# Substitutions in a nanobody against an actinobacterial carrier domain

The target is a carrier domain-containing protein from Actinomadura, a small helical domain. The nanobody studied here faces a difficult surface. At its centre lies a small greasy patch, target residues V5, A50 and C51, and around it stand charges of both signs: D4 and E8 are acidic, R12 and R49 basic. A binder has to cover the patch and also satisfy the polar groups at its rim.

Target sequence: MTGDVVLETLRRIVADSHGEVPEITADSRFADLEIDSLVLLELSVVLERACGVKIFEDELVDAGTARAVAALLRERSAVG

Starting nanobody: EVQLVESGGGLVQAGGSLRLSCVASGIEEPLEFTAWYRQPPGNERDWVATIFGEETLYADSVKGRFTVSRDNAKNTLYLQMNSLEPEDTATYYCWDVFRDIWGQGTLVTVSS

In silico complex, binder last:
């Protein structure tokens, strides 16, 4: 379920900036999707505002997929 | 047009409980990703709780005391607030994250 929030948020940001959503799955590599740093920065901001968890842009890059980001989100939400 | 309206605020003594509601109108699909924020007098809005699908998240200051829930059939989000403290005094807002819309707020005053 937490993985769904990251994936759907990412898809929404991409759709808003491009007008269409390429096929993005939980295991899609950000680097393969040509997702730029502005998209990842926006994802970081939305997750912080809506979930109370700060995941820095470089951590999103290192995670590389929505599934890995969802795991980070879940881990840090439990620590809060 | 999409509108959110909060209700249920009021004056309550410390230790008491209140249940806030956020009703959405003009929406054909359920509230999927929604948050509660609060703004204490003279301060900025602070995050309180979030619901996405069936998952819930809470700020440390309210964990164990507040519970968020949703009734999709009524397009309504609830915030059950227990063991209220004077520091919980604020105007409470609901926020639809994807649509980026806010309600007008409902005032909660907790007296000592």
């Amino acid at each position: 379920m937490t993985g769904d929030v990251v994936l759907e948020t990412l898809r929404r940001i991409v759709a808003d900036s491009h007008g269409e959503v390429p096929e993005i799955t939980a295991d899609s590599r950000f680097a393969d999707l040509e997702i730029d740093s502005l998209v990842l920065l926006e994802l970081s901001v939305v997750l912080e505002r809506a979930c109370g968890v700060k995941i820095f842009e470089d951590e999103l890059v290192d995670a590389g997929t929505a599934r890995a980001v969802a795991a980070l989100l879940r881990e840090r939400s439990a620590v809060g | 047009e999409v509108q959110l309206v909060e209700s249920g605020g009021g004056l309550v003594q410390a230790g008491g409980s209140l249940r806030l509601s956020c009703v959405a109108s003009g929406i054909e699909e359920p509230l999927e990703f929604t948050a509660w924020y609060r703004q204490p007098p003279g301060n900025e809005r602070d995050w309180v709780a979030t619901i996405f699908g069936e998952e819930t998240l809470y700020a440390d200051s309210v964990k164990g005391r507040f519970t968020v829930s949703r009734d999709n059939a009524k397009n309504t989000l609830y915030l059950q607030m227990n063991s209220l403290e004077p520091e919980d005094t604020a105007t409470y807002y609901c926020w639809d994250v994807f649509r980026d819309i806010w309600g007008q707020g409902t005032l909660v005053t907790v007296s000592s």

In the starting model, the binder's F33 (CDR1), T50, F52 and L57 (CDR2) and W95, V97 and F98 (CDR3) all meet the target, helped by framework residues Y37, W47 and D60. Each mutant below is built on the running best, which changes only when a mutant is predicted to bind better. Structures and outcomes alike are computed, from models and interface scores; no experiment has tested them.

1. The first mutant combines T50D and E55Q, both in CDR2. The side chain of T50 hydrogen-bonds to the backbone of the target's A50 and rests against that residue, while E55 has no steady partner. Relative to the running best, T50D with E55Q is predicted to bind much worse. The model no longer places either new residue with confidence. A likely reason is that aspartate brings a charge to a spot where threonine met a small, greasy alanine. The starting design remains the running best.

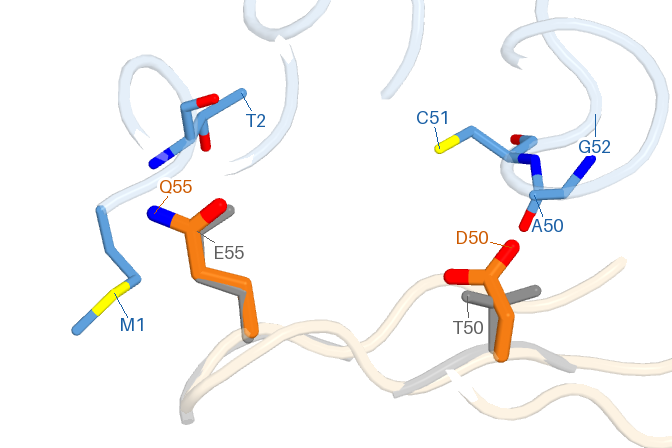
Binder substitutions T50D and E55Q near target residues A50, C51 and G52, with the old side chains in gray, the new ones in orange and the target in blue. In every panel, a dashed line is a polar contact in that particular model; the text counts only contacts that most of the models share.

2. The next mutant carries E55T in CDR2 and D100E in CDR3. E55 has no steady contact, and D100 only grazes the target's R49. E55T with D100E is likely, relative to the running best, detrimental to binding the target. The new contacts cannot be read reliably, and the old ones were too slight to explain the loss. Glutamate even keeps the negative charge of D100, so the cause stays open. The running best is unchanged.

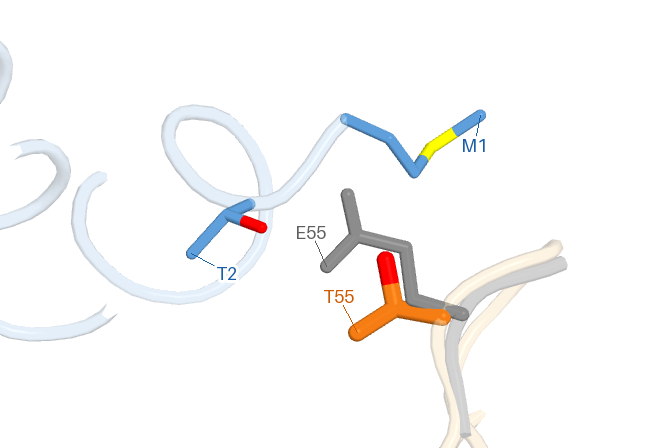
The E55T substitution beside target residues M1 and T2.

3. Here F33Y in CDR1 joins F52S in CDR2. F33 covers V5, A50 and C51 of the target, and F52 lies against D4 and V5. In the event of F33Y with F52S, affinity for the target will probably decrease. Neither new side chain has a dependable position in the model. Serine is small and polar, so it probably cannot replace the greasy surface of F52, though the pair does not show how much each substitution contributes. The starting design is kept.

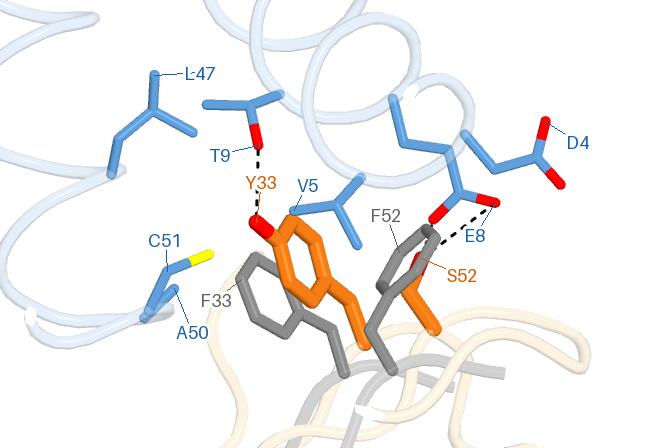
The F33Y and F52S substitutions facing target residues D4, V5, A50 and C51.

4. This mutant changes neighbours in CDR3, R99L and D100Y. R99 makes no steady contact, and D100 comes only lightly against R49 of the target. The predicted verdict on R99L with D100Y is strongly reduced binding. The placement of both new residues is uncertain. Losing an acidic group near the basic R49 may hurt, but so faint a contact hardly accounts for so large a drop. The running best stands.

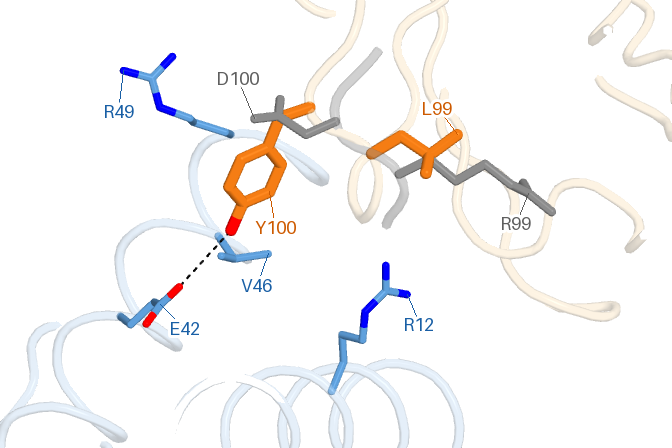
The R99L and D100Y substitutions near target residues R12, V46 and R49.

5. F98L and D100H also fall in CDR3. F98 packs against E8, T9 and R12 of the target, and its backbone hydrogen-bonds to R12; D100 grazes R49. Relative to the running best, F98L with D100H is predicted to bind worse. L98 still reaches E8 and T9 but loses R12 altogether, while H100 still only grazes R49. Elsewhere the binder's F52 picks up T2, V6 and L73. The smaller, non-aromatic leucine probably fills this site less well, and the new contacts of F52 do not make up for it. The starting design carries on.

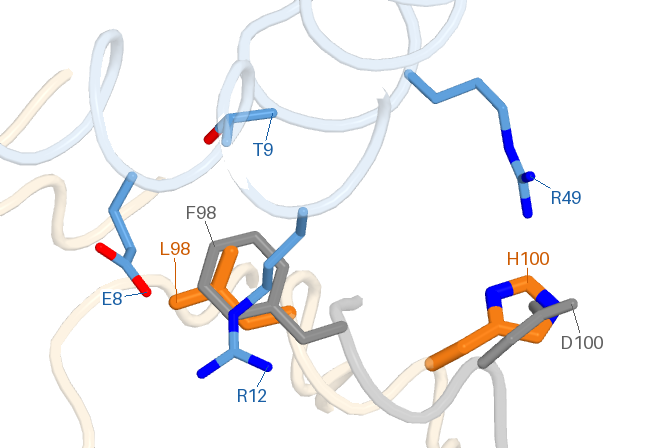
The F98L and D100H substitutions beside target residues E8, T9, R12 and R49.

6. Two CDR2 residues change together in T50R and F52Y. T50 bonds to the backbone of the target's A50 and packs on it; F52 covers D4 and V5. T50R with F52Y is likely, relative to the running best, strongly detrimental to binding the target. The model gives no trustworthy view of the new contacts. Arginine is long and charged, probably a poor fit where threonine sat close to a small alanine. The part played by F52Y cannot be separated out. The running best does not move.

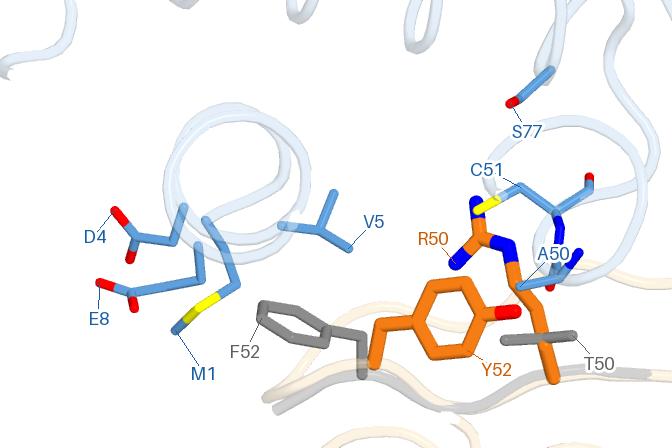
The T50R and F52Y substitutions near target residues D4, V5, A50 and C51.

7. F52Y returns, now paired with F98S in CDR3. F52 lies on D4 and V5, and F98 packs on E8, T9 and R12 while its backbone bonds to R12. In the event of F52Y with F98S, affinity for the target will probably fall sharply. The modelled positions of both new residues are unreliable. Serine gives up the whole aromatic ring of F98, which is the likelier source of trouble, since tyrosine at least keeps a ring at position 52. The starting design stays in place.

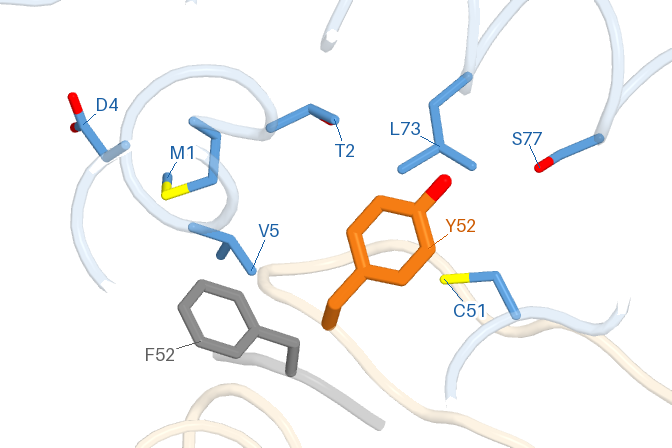
The F52Y substitution facing target residues T2, D4 and V5.

8. This mutant pairs F33Y in CDR1 with L57I in CDR2. F33 packs on V5, A50 and C51, and L57 on C51. The predicted verdict on F33Y with L57I is reduced binding. Y33 keeps V5 and A50 and gains a hydrogen bond to the target's T9, but it lets go of C51. I57 still packs on C51, while the binder's F98 loses T9. The added hydroxyl of tyrosine is probably a poor trade on a greasy patch, even with a new hydrogen bond. The running best is retained.

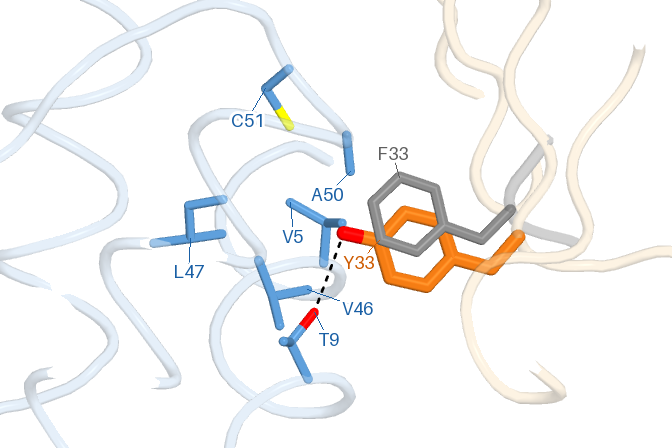
The F33Y substitution among target residues V5, T9, A50 and C51.

9. F33W and F98Q alter two aromatic residues, in CDR1 and CDR3. F33 covers V5, A50 and C51; F98 sits on E8, T9 and R12, with its backbone bonded to R12. Relative to the running best, F33W with F98Q is predicted to bind much worse. Neither new residue settles into a clear position. Glutamine is polar and has no ring, so it probably replaces F98 poorly; tryptophan may also be too large for its site, but this pair cannot tell. The starting design is still the one to build on.

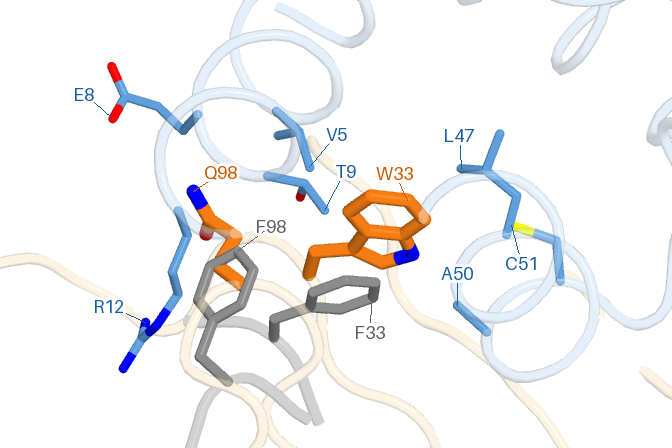
The F33W and F98Q substitutions beside target residues V5, E8, R12 and A50.

10. T50R appears again, this time with R99S in CDR3. T50 holds the backbone of the target's A50 and packs against it, whereas R99 has no steady contact. T50R with R99S is likely, relative to the running best, strongly detrimental to binding the target. Again the new contacts cannot be trusted. The size and charge of arginine at position 50 remain the most plausible cause, since R99 had little to lose. The running best is as before.

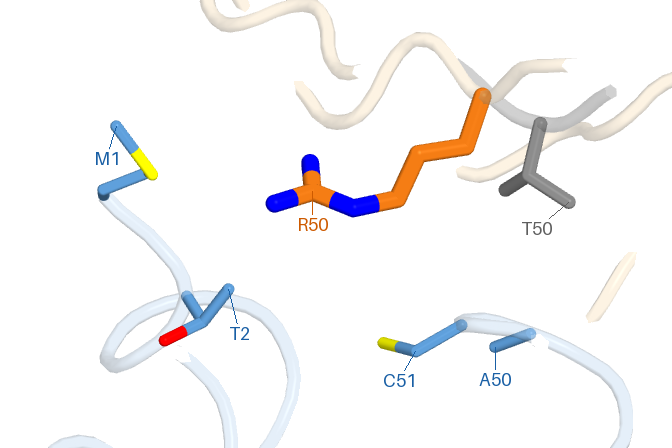
The T50R substitution near target residues M1, T2, A50 and C51.

11. F33E and F98N replace the same two aromatics as in mutant 9 with polar residues. F33 packs on V5, A50 and C51, and F98 on E8, T9 and R12, with a backbone bond to R12. In the event of F33E with F98N, affinity for the target will probably drop by a large margin. The model cannot place the new side chains securely. A charged glutamate probably pays a high price for facing a greasy patch, and asparagine offers no ring in place of F98. The starting design goes forward.

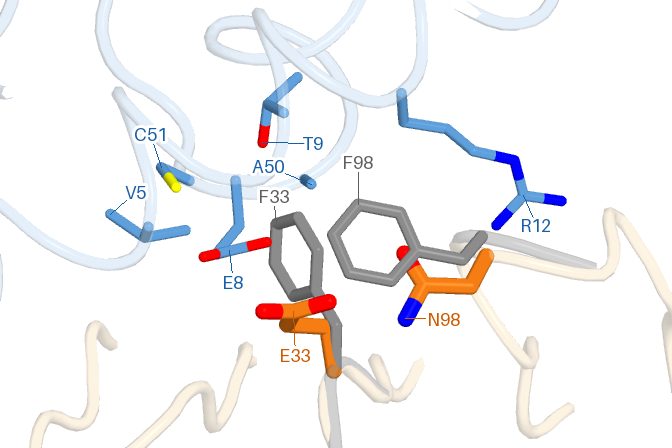
The F33E and F98N substitutions facing target residues V5, E8, R12 and A50.

12. T50Y in CDR2 comes with F98E in CDR3. T50 bonds to the backbone of A50 and packs on that residue; F98 rests on E8, T9 and R12, its backbone bonded to R12. The predicted verdict on T50Y with F98E is strongly reduced binding. The new arrangement is too uncertain to interpret contact by contact. Tyrosine is much bulkier than threonine and probably crowds the site, while glutamate removes another aromatic ring. The running best holds.

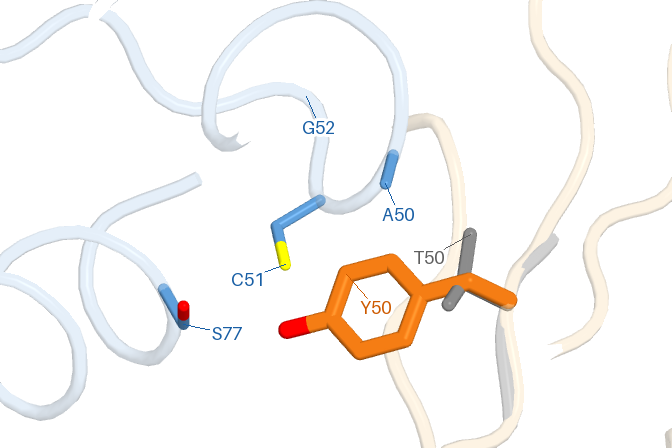
The T50Y substitution beside target residues A50, C51 and G52.

13. E28T lies in CDR1 and G53R in CDR2. Neither E28 nor G53 has a steady contact with the target. Relative to the running best, E28T with G53R is predicted to bind better. T28 still touches nothing steadily, but R53 forms salt bridges with the target's D4 and E8 and packs on E8, and L57 now reaches M1. A basic side chain facing two acidic ones is the likely reason, although the effect of E28T was not tested alone. This mutant becomes the running best, so both substitutions are carried forward.

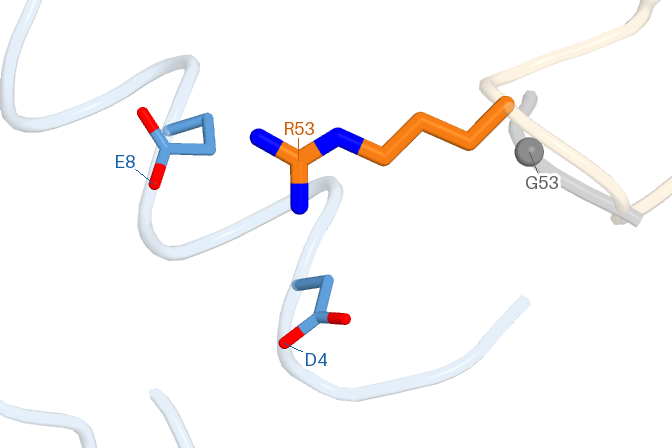
The G53R substitution beside target residues D4 and E8.

14. On this new background, T50S is joined by R99P in CDR3. T50 bonds to the backbone of the target's A50 and packs on it; R99 has no steady contact. T50S with R99P is likely, relative to the running best, detrimental to binding the target. S50 keeps the hydrogen bond but loses the packing, and P99 touches nothing steadily. The binder's V97 loses A50 and F98 loses E8, while its E32 now bridges to R12 but sits near the like-charged E8. Serine lacks threonine's methyl group, which probably explains the lost packing; R99P may also contribute. The mutant from paragraph 13 remains the running best.

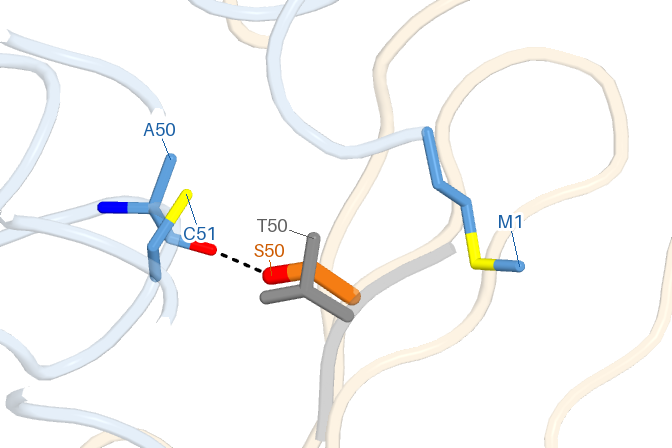
The T50S substitution near target residues M1, A50 and C51.

15. T34V in CDR1 is combined with E55Q in CDR2. T34 has no steady contact. E55, in the running best, packs on the target's M1 and T2 and hydrogen-bonds to T2, including its backbone. In the event of T34V with E55Q, affinity for the target will probably increase. Q55 now bonds to D4 and to the backbone of V5, and packs on V5. K63 gains a bond to the backbone of S77, though R53 loses its salt bridge with D4, L57 loses M1 and F98 loses E8. A neutral amide probably suits the neighbourhood of acidic D4 better than a second acid does. V34 makes no steady contact, so its share is unknown. Both substitutions are carried forward in the new running best.

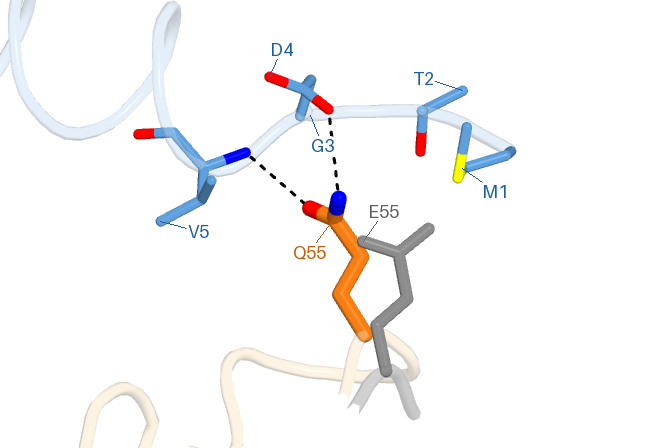
The E55Q substitution among target residues T2, D4 and V5.

16. T50N and F52L both fall in CDR2. T50 bonds to the backbone of A50 and packs on it, and F52 now covers D4, V5 and E8. The predicted verdict on T50N with F52L is strongly reduced binding. No dependable contacts emerge for either new residue. Leucine lacks the flat ring of F52, and asparagine is more polar than threonine; either could be responsible. The mutant from paragraph 15 is therefore the overall best, and it is predicted to bind far better than the starting design.

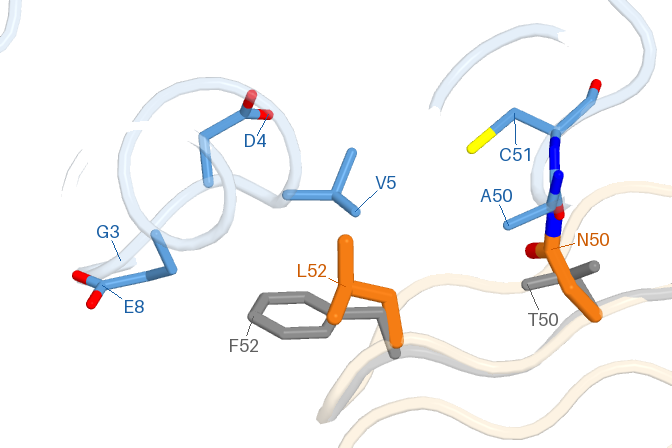
The T50N and F52L substitutions facing target residues D4, V5, E8 and A50.

Final nanobody, carrying E28T, T34V, G53R and E55Q: EVQLVESGGGLVQAGGSLRLSCVASGITEPLEFVAWYRQPPGNERDWVATIFREQTLYADSVKGRFTVSRDNAKNTLYLQMNSLEPEDTATYYCWDVFRDIWGQGTLVTVSS

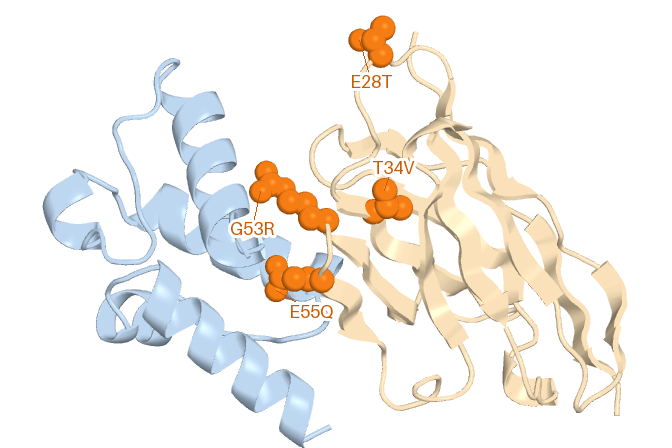
The whole final complex, with the target in pale blue, the binder in pale orange and the side chains that differ from the start as orange spheres.

What this target wants from a binder, as far as these predictions go, is a greasy centre with a well-matched polar rim. The model of the final complex is only moderately confident, and every mutant paired two substitutions, so the lessons stay provisional.

The predictions favor phenylalanine at binder positions 33, 52 and 98. It covers V5 and A50 from position 33, D4, V5 and E8 from 52, and T9 and R12 from 98. Every replacement tried at these positions sat in a weaker mutant, whether polar, charged, larger or merely less aromatic. At position 98, leucine came with a smaller loss than the polar residues did, which hints that greasiness matters there.

Position 50 favors threonine, small enough to pack on the target's A50 and able to bond to its backbone. Serine keeps only the bond, and its mutant lost less than those with aspartate, asparagine, arginine or tyrosine. Large or charged side chains are best avoided here.

At the rim, arginine at 53 suits the acidic side of the target, and glutamine at 55 can bond to D4 and the backbone of V5. Glutamine did not rescue the mutant with T50D, so it seems to help only when the centre is intact. Changes at 99 and 100 appeared only in weaker mutants, but the contacts do not say why, so caution is wiser there than a rule. W95, V97, Y37 and W47 also meet the target in the final model; they were never varied, so their importance is inferred from contacts alone.